Mutations in a minibinder against a gammaproteobacterial polyketide cyclase

The starting design is a 74-residue minibinder that lays its second and third helices against a mostly helical site on a polyketide cyclase from Gammaproteobacteria. All structures and binding effects described here are predicted by computation, and none has been measured.

Target sequence: MTNSKIEFESFIKAHWSQEDKANAEAALTFVQQIMNDHNFDAIRDRFKGKNYKQHNRNMADGIEGVIKTMSDLVKNAPEFSYDVKYVFVDGAHVIVHSHATLKAAHRDDDSKGMNIIDTWKVEDGELVEHWDAVQGISMDMRLYNLFAGGKVRNTNGVF

Starting binder sequence: SLFDQLSPKDQQLVREVRDEARRKGLTQEQIRKILDELTQDIAQGPSDDEKRQMVDDAKDFIALVARANADANQ

Co-folded model of the target and the binder:
């Protein structure tokens, strides 16, 4: 298996409440399923009938927007994966800071891929709102962001 | 232009990417965006190995764009 596996227990902080742990786990489970496992059917089932408000202007709103963006990407980059570096929790908000790479060969190479900060709001165990900031590290990723990032696909605002 | 300030060797690297983009059927606007980014990176004076990686990265991106264009023509 060439895609990253998230070891949730390694991110738990001593000061997290049980609710903090549950919120962090909900976010990291989602990251594993969509960014690493590319299990779009499981994600579609998980979010059926639920709202997912997207603040990244380059994705369509809702969970189907994320699924569309990710399925298009992995069609040509099946080894796309997040290597999660840091997780922070503040109430209902979870921040995940990751190194994303297109190829298994790039996993430990800080000159490749993307530097990504994602924020999710969690309500009752469900991810209901998403923000991000994305830095393309390598030229191909900066070009990807330039080509994909110019098109506005939702009007929710970036905050 | 920044391209005109590059060495002949470095200009040839940019032309290699231009020719690949044309071969793959990218639009003139797409080619301009790619070459502008590549020229800026090369102009910062990276090593020869880094320049080759940049050219390879650009070609990988060109392949992604070409596949996306083919899918959109259905």
């Amino acid at each position: 298996m060439t895609n990253s596996k998230i070891e949730f227990e390694s991110f738990i902080k001593a000061h997290w409440s049980q609710e903090d742990k549950a919120n962090a786990e909900a976010a990291l489970t989602f990251v594993q399923q969509i960014m690493n496992d590319h299990n779009f059917d499981a994600i579609r089932d998980r979010f059926k009938g639920k709202n997912y408000k997207q603040h990244n202007r380059n994705m369509a709103d809702g969970i189907e927007g994320v699924i569309k963006t990710m399925s298009d990407l992995v069609k040509n980059a099946p080894e796309f994966s997040y290597d999660v570096k840091y997780v922070f929790v503040d109430g209902a908000h979870v921040i995940v800071h990751s190194h994303a790479t297109l190829k298994a060969a790039h996993r430990d190479d800080d000159s490749k891929g993307m530097n990504i900060i994602d924020t999710w709001k969690v309500e009752d165990g469900e991810l209901v709102e998403h923000w991000d900031a994305v830095q393309g590290i390598s030229m191909d990723m900066r070009l990807y962001n330039l080509f994909a990032g110019g098109k506005v696909r939702n009007t929710n605002g970036v905050f | 232009s920044l391209f005109d300030q590059l060495s002949p060797k470095d200009q040839q690297l940019v032309r290699e990417v231009r020719d690949e983009a044309r071969r793959k059927g990218l639009t003139q606007e797409q080619i301009r965006k790619i070459l502008d980014e590549l020229t800026q990176d090369i102009a910062q004076g990276p090593s020869d190995d880094e320049k080759r990686q940049m050219v390879d990265d650009a070609k990988d991106f060109i392949a992604l764009v070409a596949r996306a264009n083919a899918d959109a023509n259905q």

On binder helix 2, Q30, K33, I34, E37 and L38 cover a hydrophobic patch formed by target M139, L143, L146 and F147, while D41 makes a salt bridge with target R142. From helix 3, F61 rests against target D140, L143, Y144 and F147, and V65 also meets F147. Binder D57, D60 and D71 pair with target K112, K103 and K75 respectively, and binder L64 and R67 lie against target N76. Each trial mutates the current lead, meaning the best binder design so far.

Trial 1 makes E37Y, and computed binding goes up. The glutamate on helix 2 touches target L143 and L146. Tyrosine keeps those contacts and also reaches M139 and R142. An aromatic ring probably suits this largely nonpolar surface better than a carboxylate, which is costly to take out of water. Y37 is carried forward.

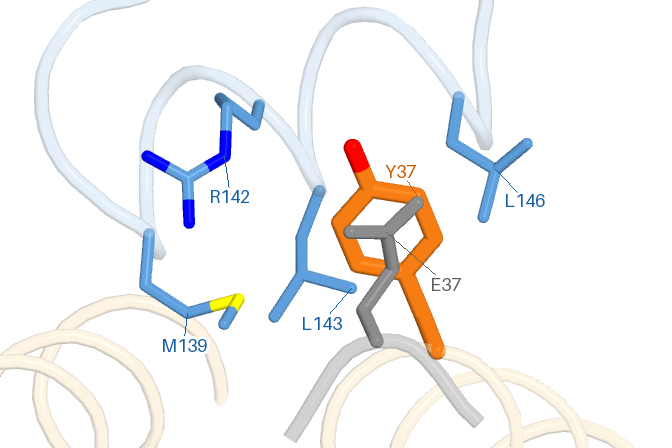
E37Y, with the old side chain in gray, the new one in orange, and target M139, R142, L143 and L146 in blue. Each close-up shows one of several predicted models, with close polar atoms joined by dashes; the text counts only contacts that most of the models share.

Trial 2, M54W, comes out ahead in the prediction. Both side chains reach from helix 3 to target M139, so the gain involves no new partner. The broad indole ring may cover that methionine more fully, or fill space between the binder's helices. W54 joins the current lead.

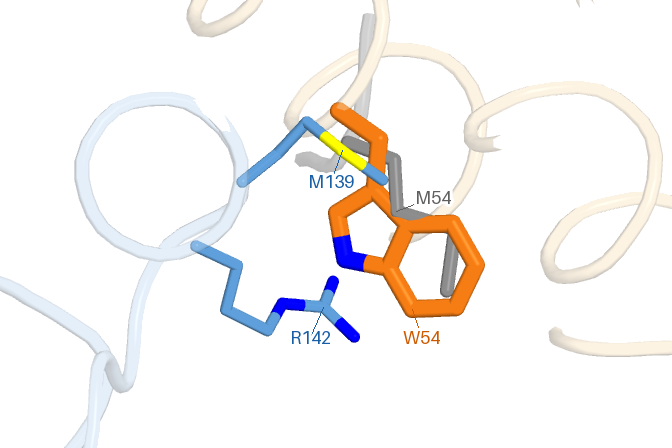
M54W beside target M139 and R142.

Trial 3 tries F61I, which ranks far worse. The phenylalanine on helix 3 sits among target D140, L143, Y144 and F147, whereas the isoleucine variant cannot be placed reliably on the target. A shorter, branched side chain likely fails to fill the space occupied by the flat ring. F61 stays.

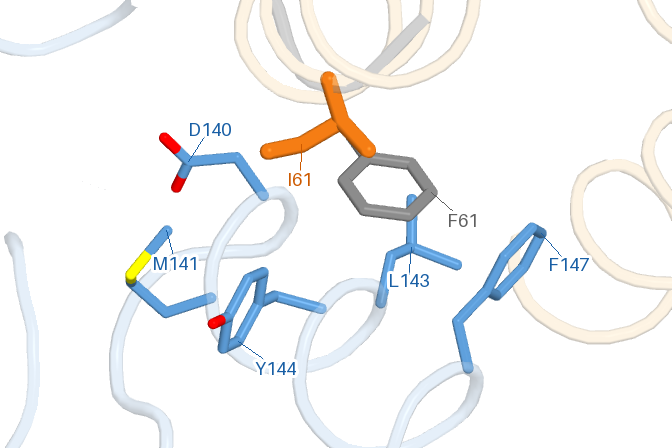
F61I, laid onto the earlier design's pose, with target D140, L143, Y144 and F147.

In trial 4, R67I scores far below the current lead. Arginine and isoleucine both touch target N76 from the far end of helix 3, so the contacts do not explain the drop. A long, polar side chain may simply be better suited to lying beside an asparagine. R67 is kept.

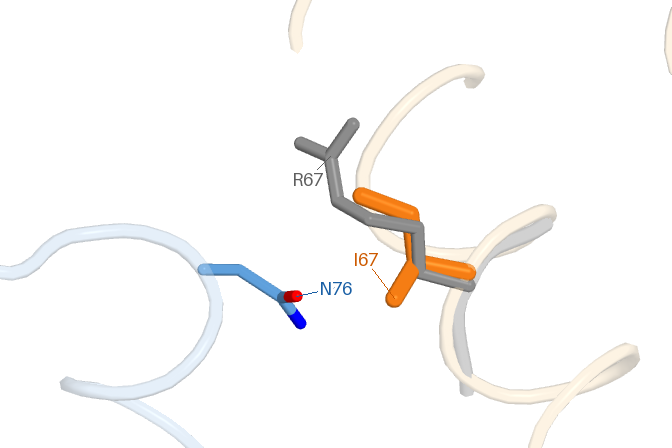
R67I next to target N76.

Trial 5 makes Y37F, and computed binding goes down sharply. Tyrosine contacts target M139, R142, L143 and L146, but with phenylalanine no dependable complex emerges. Only the hydroxyl is removed, which suggests that a ring here benefits from a polar tip, although no specific hydrogen bond is identified. Y37 remains.

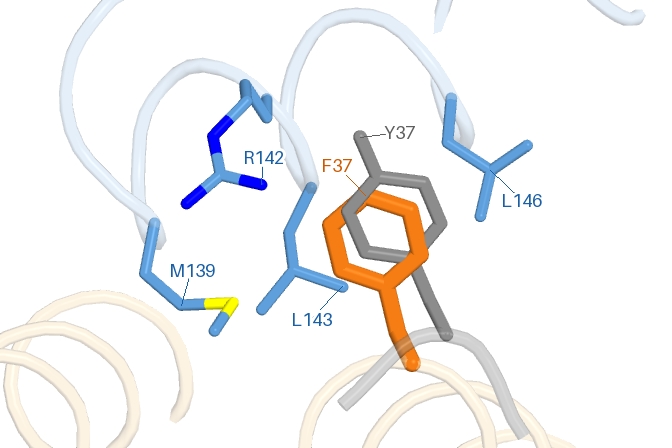
Y37F with target M139, R142, L143 and L146.

Trial 6, Y37L/W54M, ranks worse. Leucine at binder position 37 retains target M139, R142 and L143 but loses L146, while methionine at 54 touches M139 as tryptophan does. Undoing the gain of trial 2 plausibly contributes, but the share due to leucine cannot be separated. The variant still docks, so a hydroxyl at 37 is not a strict requirement. Neither mutation is kept.

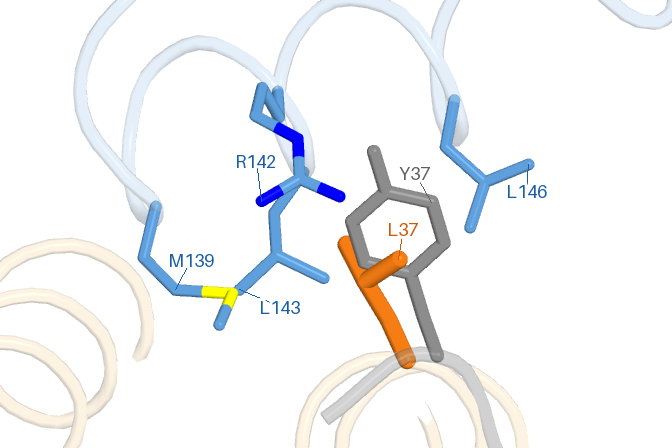
Y37L facing target M139, R142, L143 and L146.

Trial 7 introduces K33E, which is expected to hurt a great deal. The lysine on helix 2 lies against target F147, and the glutamate variant has no well-defined position on the target. Lysine's long hydrocarbon stem may suit the ring better, and reversing the charge could also disturb the binder itself. The current lead keeps K33.

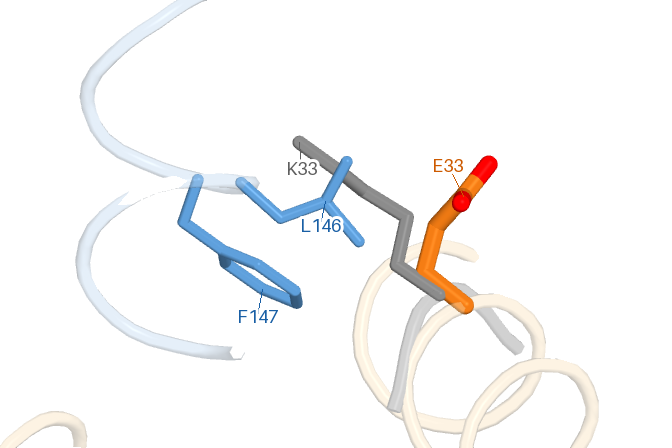
K33E near target L146 and F147.

Trial 8, Q53Y, comes out far behind in the prediction. The glutamine on helix 3 only grazes target K112, yet with tyrosine the whole docking arrangement becomes uncertain. So light a contact does not account for the loss, though there may be too little room for a rigid ring. Q53 stays.

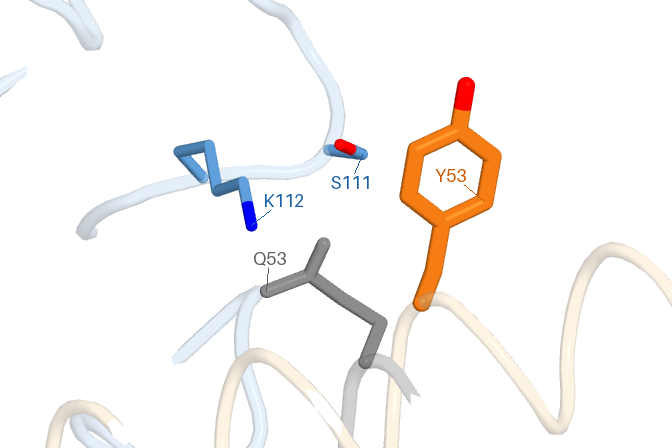
Q53Y beside target S111 and K112.

In trial 9, I34F ranks far worse. Isoleucine on helix 2 fits against target L143 and F147, while the phenylalanine variant yields no trustworthy complex. Both residues are hydrophobic, so size or shape is the likely problem, with the ring perhaps crowding a closely packed spot. I34 is retained.

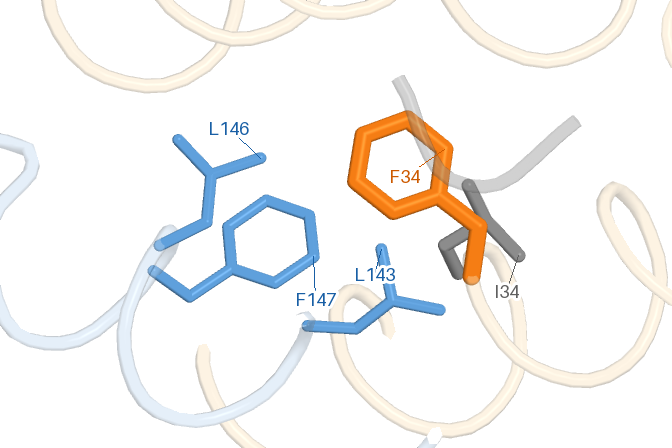
I34F with target L143, L146 and F147.

Trial 10 makes D41M and scores above the current lead. The aspartate on helix 2 touches target M139 and forms a salt bridge with R142. Methionine gives up the bridge and keeps the M139 contact. Nonpolar packing there appears to be worth more than the ion pair, whose benefit may be largely offset by competition from water. M41 is carried forward with Y37 and W54.

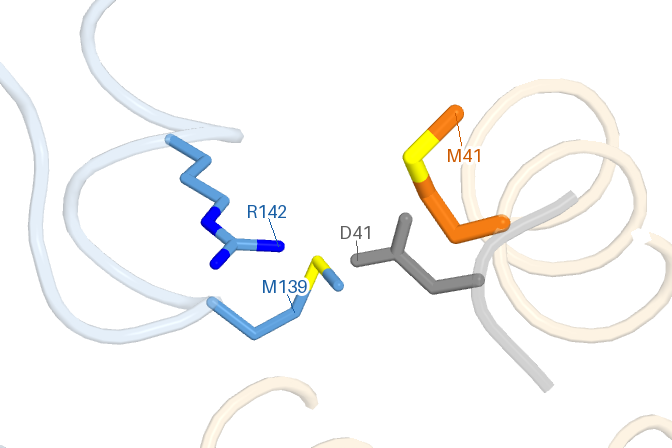
D41M next to target M139 and R142.

Trial 11 combines A58G/F61H, and computed binding goes far down. On helix 3, A58 brushes target M139 and L143, and F61 meets D140, L143, Y144 and F147. The double mutant has no reliable placement. Glycine could loosen the helix, and histidine puts a smaller, more polar ring among mostly hydrophobic neighbours, but the trial cannot distinguish these effects. Both mutations are dropped.

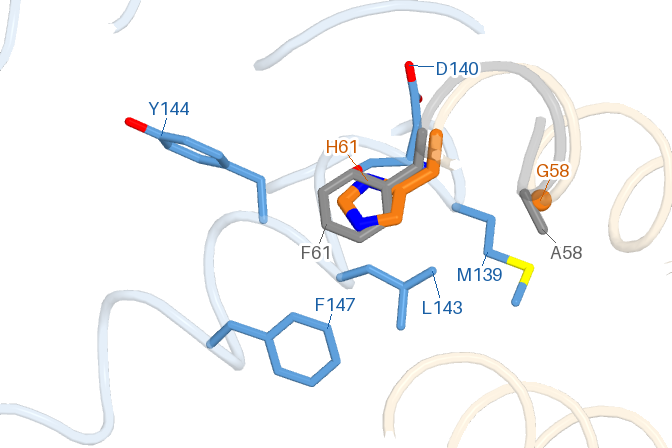
A58G/F61H with target M139, D140, L143, Y144 and F147.

Trial 12, F61L, is expected to hurt badly. Phenylalanine's contacts with target D140, L143, Y144 and F147 give way to a model too uncertain to interpret. Taken with F61I, this suggests that hydrophobicity alone is insufficient and that the ring's size and flat face matter. The current lead is unchanged.

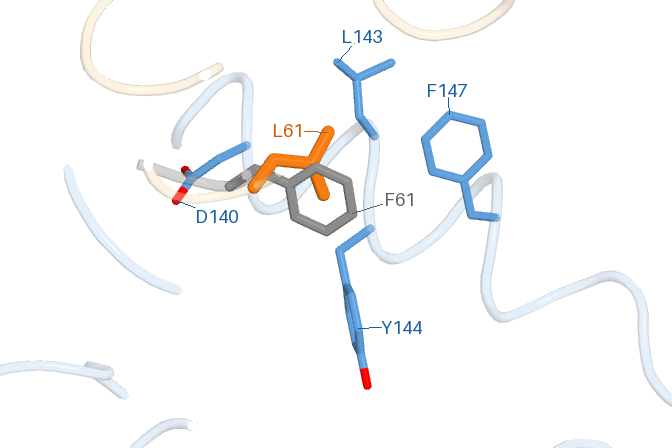
F61L among target D140, L143, Y144 and F147.

In trial 13, D57F scores far below the current lead. The aspartate on helix 3 forms a salt bridge with target K112, touches M139 and hydrogen-bonds to its backbone, though it also lies near the like-charged target D140. The phenylalanine variant finds no convincing fit. It can make neither polar bond and adds bulk, which probably outweighs any relief from repulsion. D57 stays.

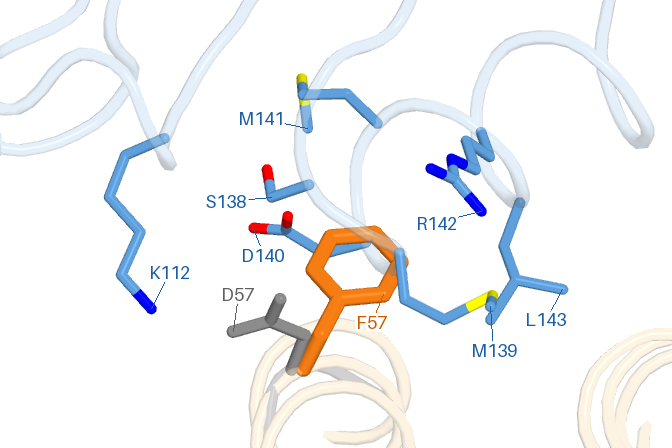
D57F, laid onto the earlier design's pose, with target K112, M139, D140 and their neighbours.

Trial 14, L64Y/V65L, comes out ahead in the prediction. On helix 3, L64 touches only target N76, whereas tyrosine also reaches L73, A77 and Y144. At binder position 65, a glancing contact with target F147 becomes firm packing, and binder K33 gains a contact with target L146. The larger side chains seem to extend the packed surface, though neither can be credited alone. Both enter the current lead.

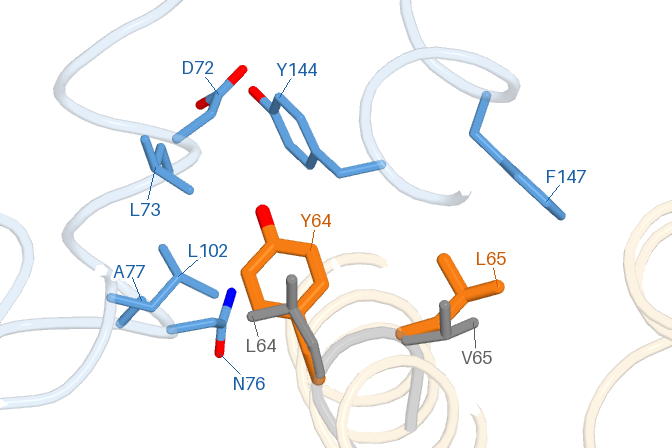
L64Y/V65L with target L73, N76, A77, Y144 and F147.

Trial 15 tries W54I, which ranks worse. Isoleucine still touches target M139, but elsewhere binder K33 loses its contact with target L146. Tryptophan has now ranked above both methionine and isoleucine, consistent with a benefit from its broad surface, perhaps including support for helix 2. W54 is kept.

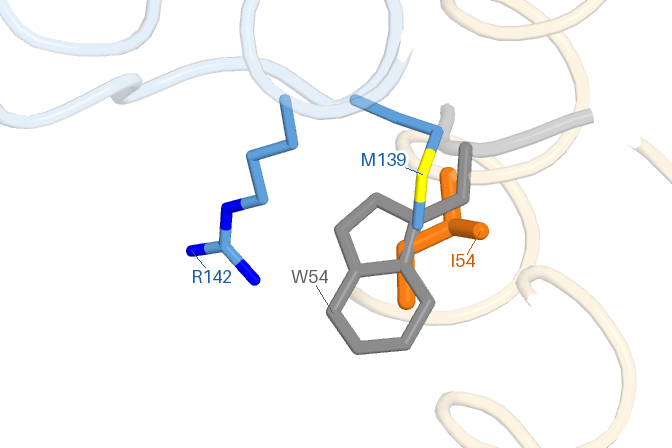
W54I beside target M139 and R142.

With I34Y in trial 16, computed binding goes down steeply. In the current lead the isoleucine rests on target F147, and tyrosine leaves the binder's position unresolved. The result echoes I34F and strengthens the inference that an aromatic ring is too bulky here. I34 remains.

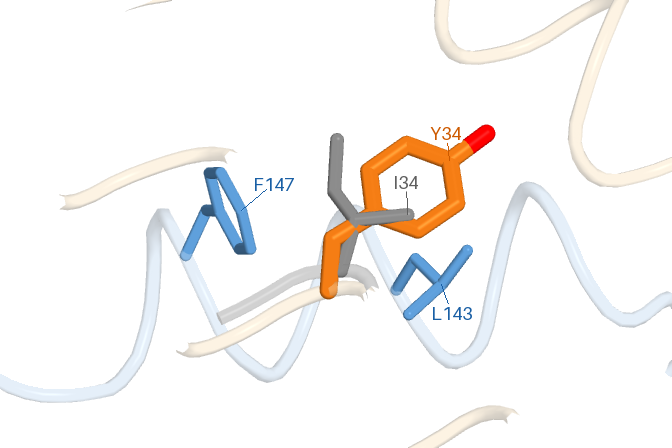
I34Y near target L143 and F147.

Trial 17, Y64T, comes out behind in the prediction. Tyrosine spans target L73, N76, A77 and Y144, while threonine makes no lasting contact. Binder R67 also loses its packing on target N76 and its hydrogen bond to that residue's backbone. Binder D60 is no longer close to the like-charged target D140, but this evidently does not compensate. The tyrosine's reach appears useful in its own right, and Y64 stays.

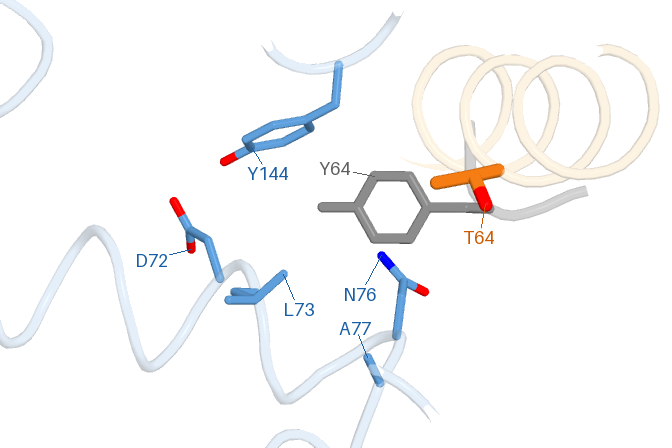
Y64T with target L73, N76, A77 and Y144.

Trial 18 makes K33H/D60N and ranks far worse. Histidine at binder position 33 keeps target F147 but loses L146. Asparagine at 60 removes the repulsion with target D140 along with the salt bridge to K103, and only skims those residues. Elsewhere, binder Y37 loses target L146, binder Y64 loses target A77, and binder D71 loses a hydrogen bond to target N76. Losses on both helices suggest a shifted interface, which cannot be assigned to either mutation. Neither is kept.

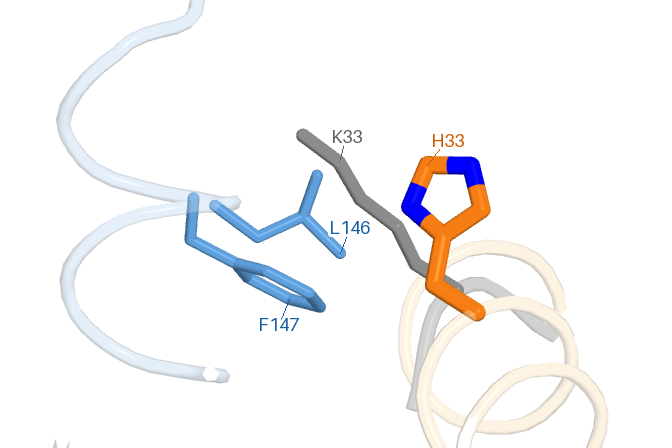
K33H next to target L146 and F147.

The best design overall is the one from trial 14, which carries E37Y/D41M/M54W/L64Y/V65L. It ranks far better than the starting design, and its interface is predicted with confidence.

Final binder sequence: SLFDQLSPKDQQLVREVRDEARRKGLTQEQIRKILDYLTQMIAQGPSDDEKRQWVDDAKDFIAYLARANADANQ

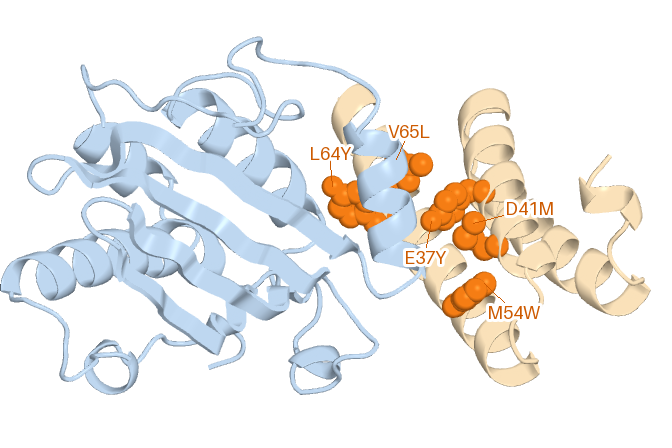
The final complex, with the target in pale blue, the binder in pale orange and the side chains that differ from the start as orange spheres.

Against this target, the predictions favor a binder that covers the hydrophobic patch of M139, L143, L146 and F147 with closely fitted side chains. On the binder, that means phenylalanine at 61, a compact isoleucine at 34 and tyrosine at 37, with methionine at 41 and tryptophan at 54 against target M139. Tyrosine at binder position 64, introduced together with leucine at 65, extends the interface toward target L73, A77 and Y144.

Around this core, the predictions favor keeping the binder's polar residues: D57 for target K112 and the M139 backbone, the long K33 and R67 for target F147 and N76 respectively, Q53 near target K112, and probably D60 for target K103. The binder changes they argue against are aromatic rings at 34, 53 or 57, aliphatic replacements for F61, smaller side chains at 54 or 64, phenylalanine at 37, glutamate at 33 and isoleucine at 67. Added hydrophobic bulk is expected to help only at particular positions, apparently those where it has room and displaces no important polar interaction.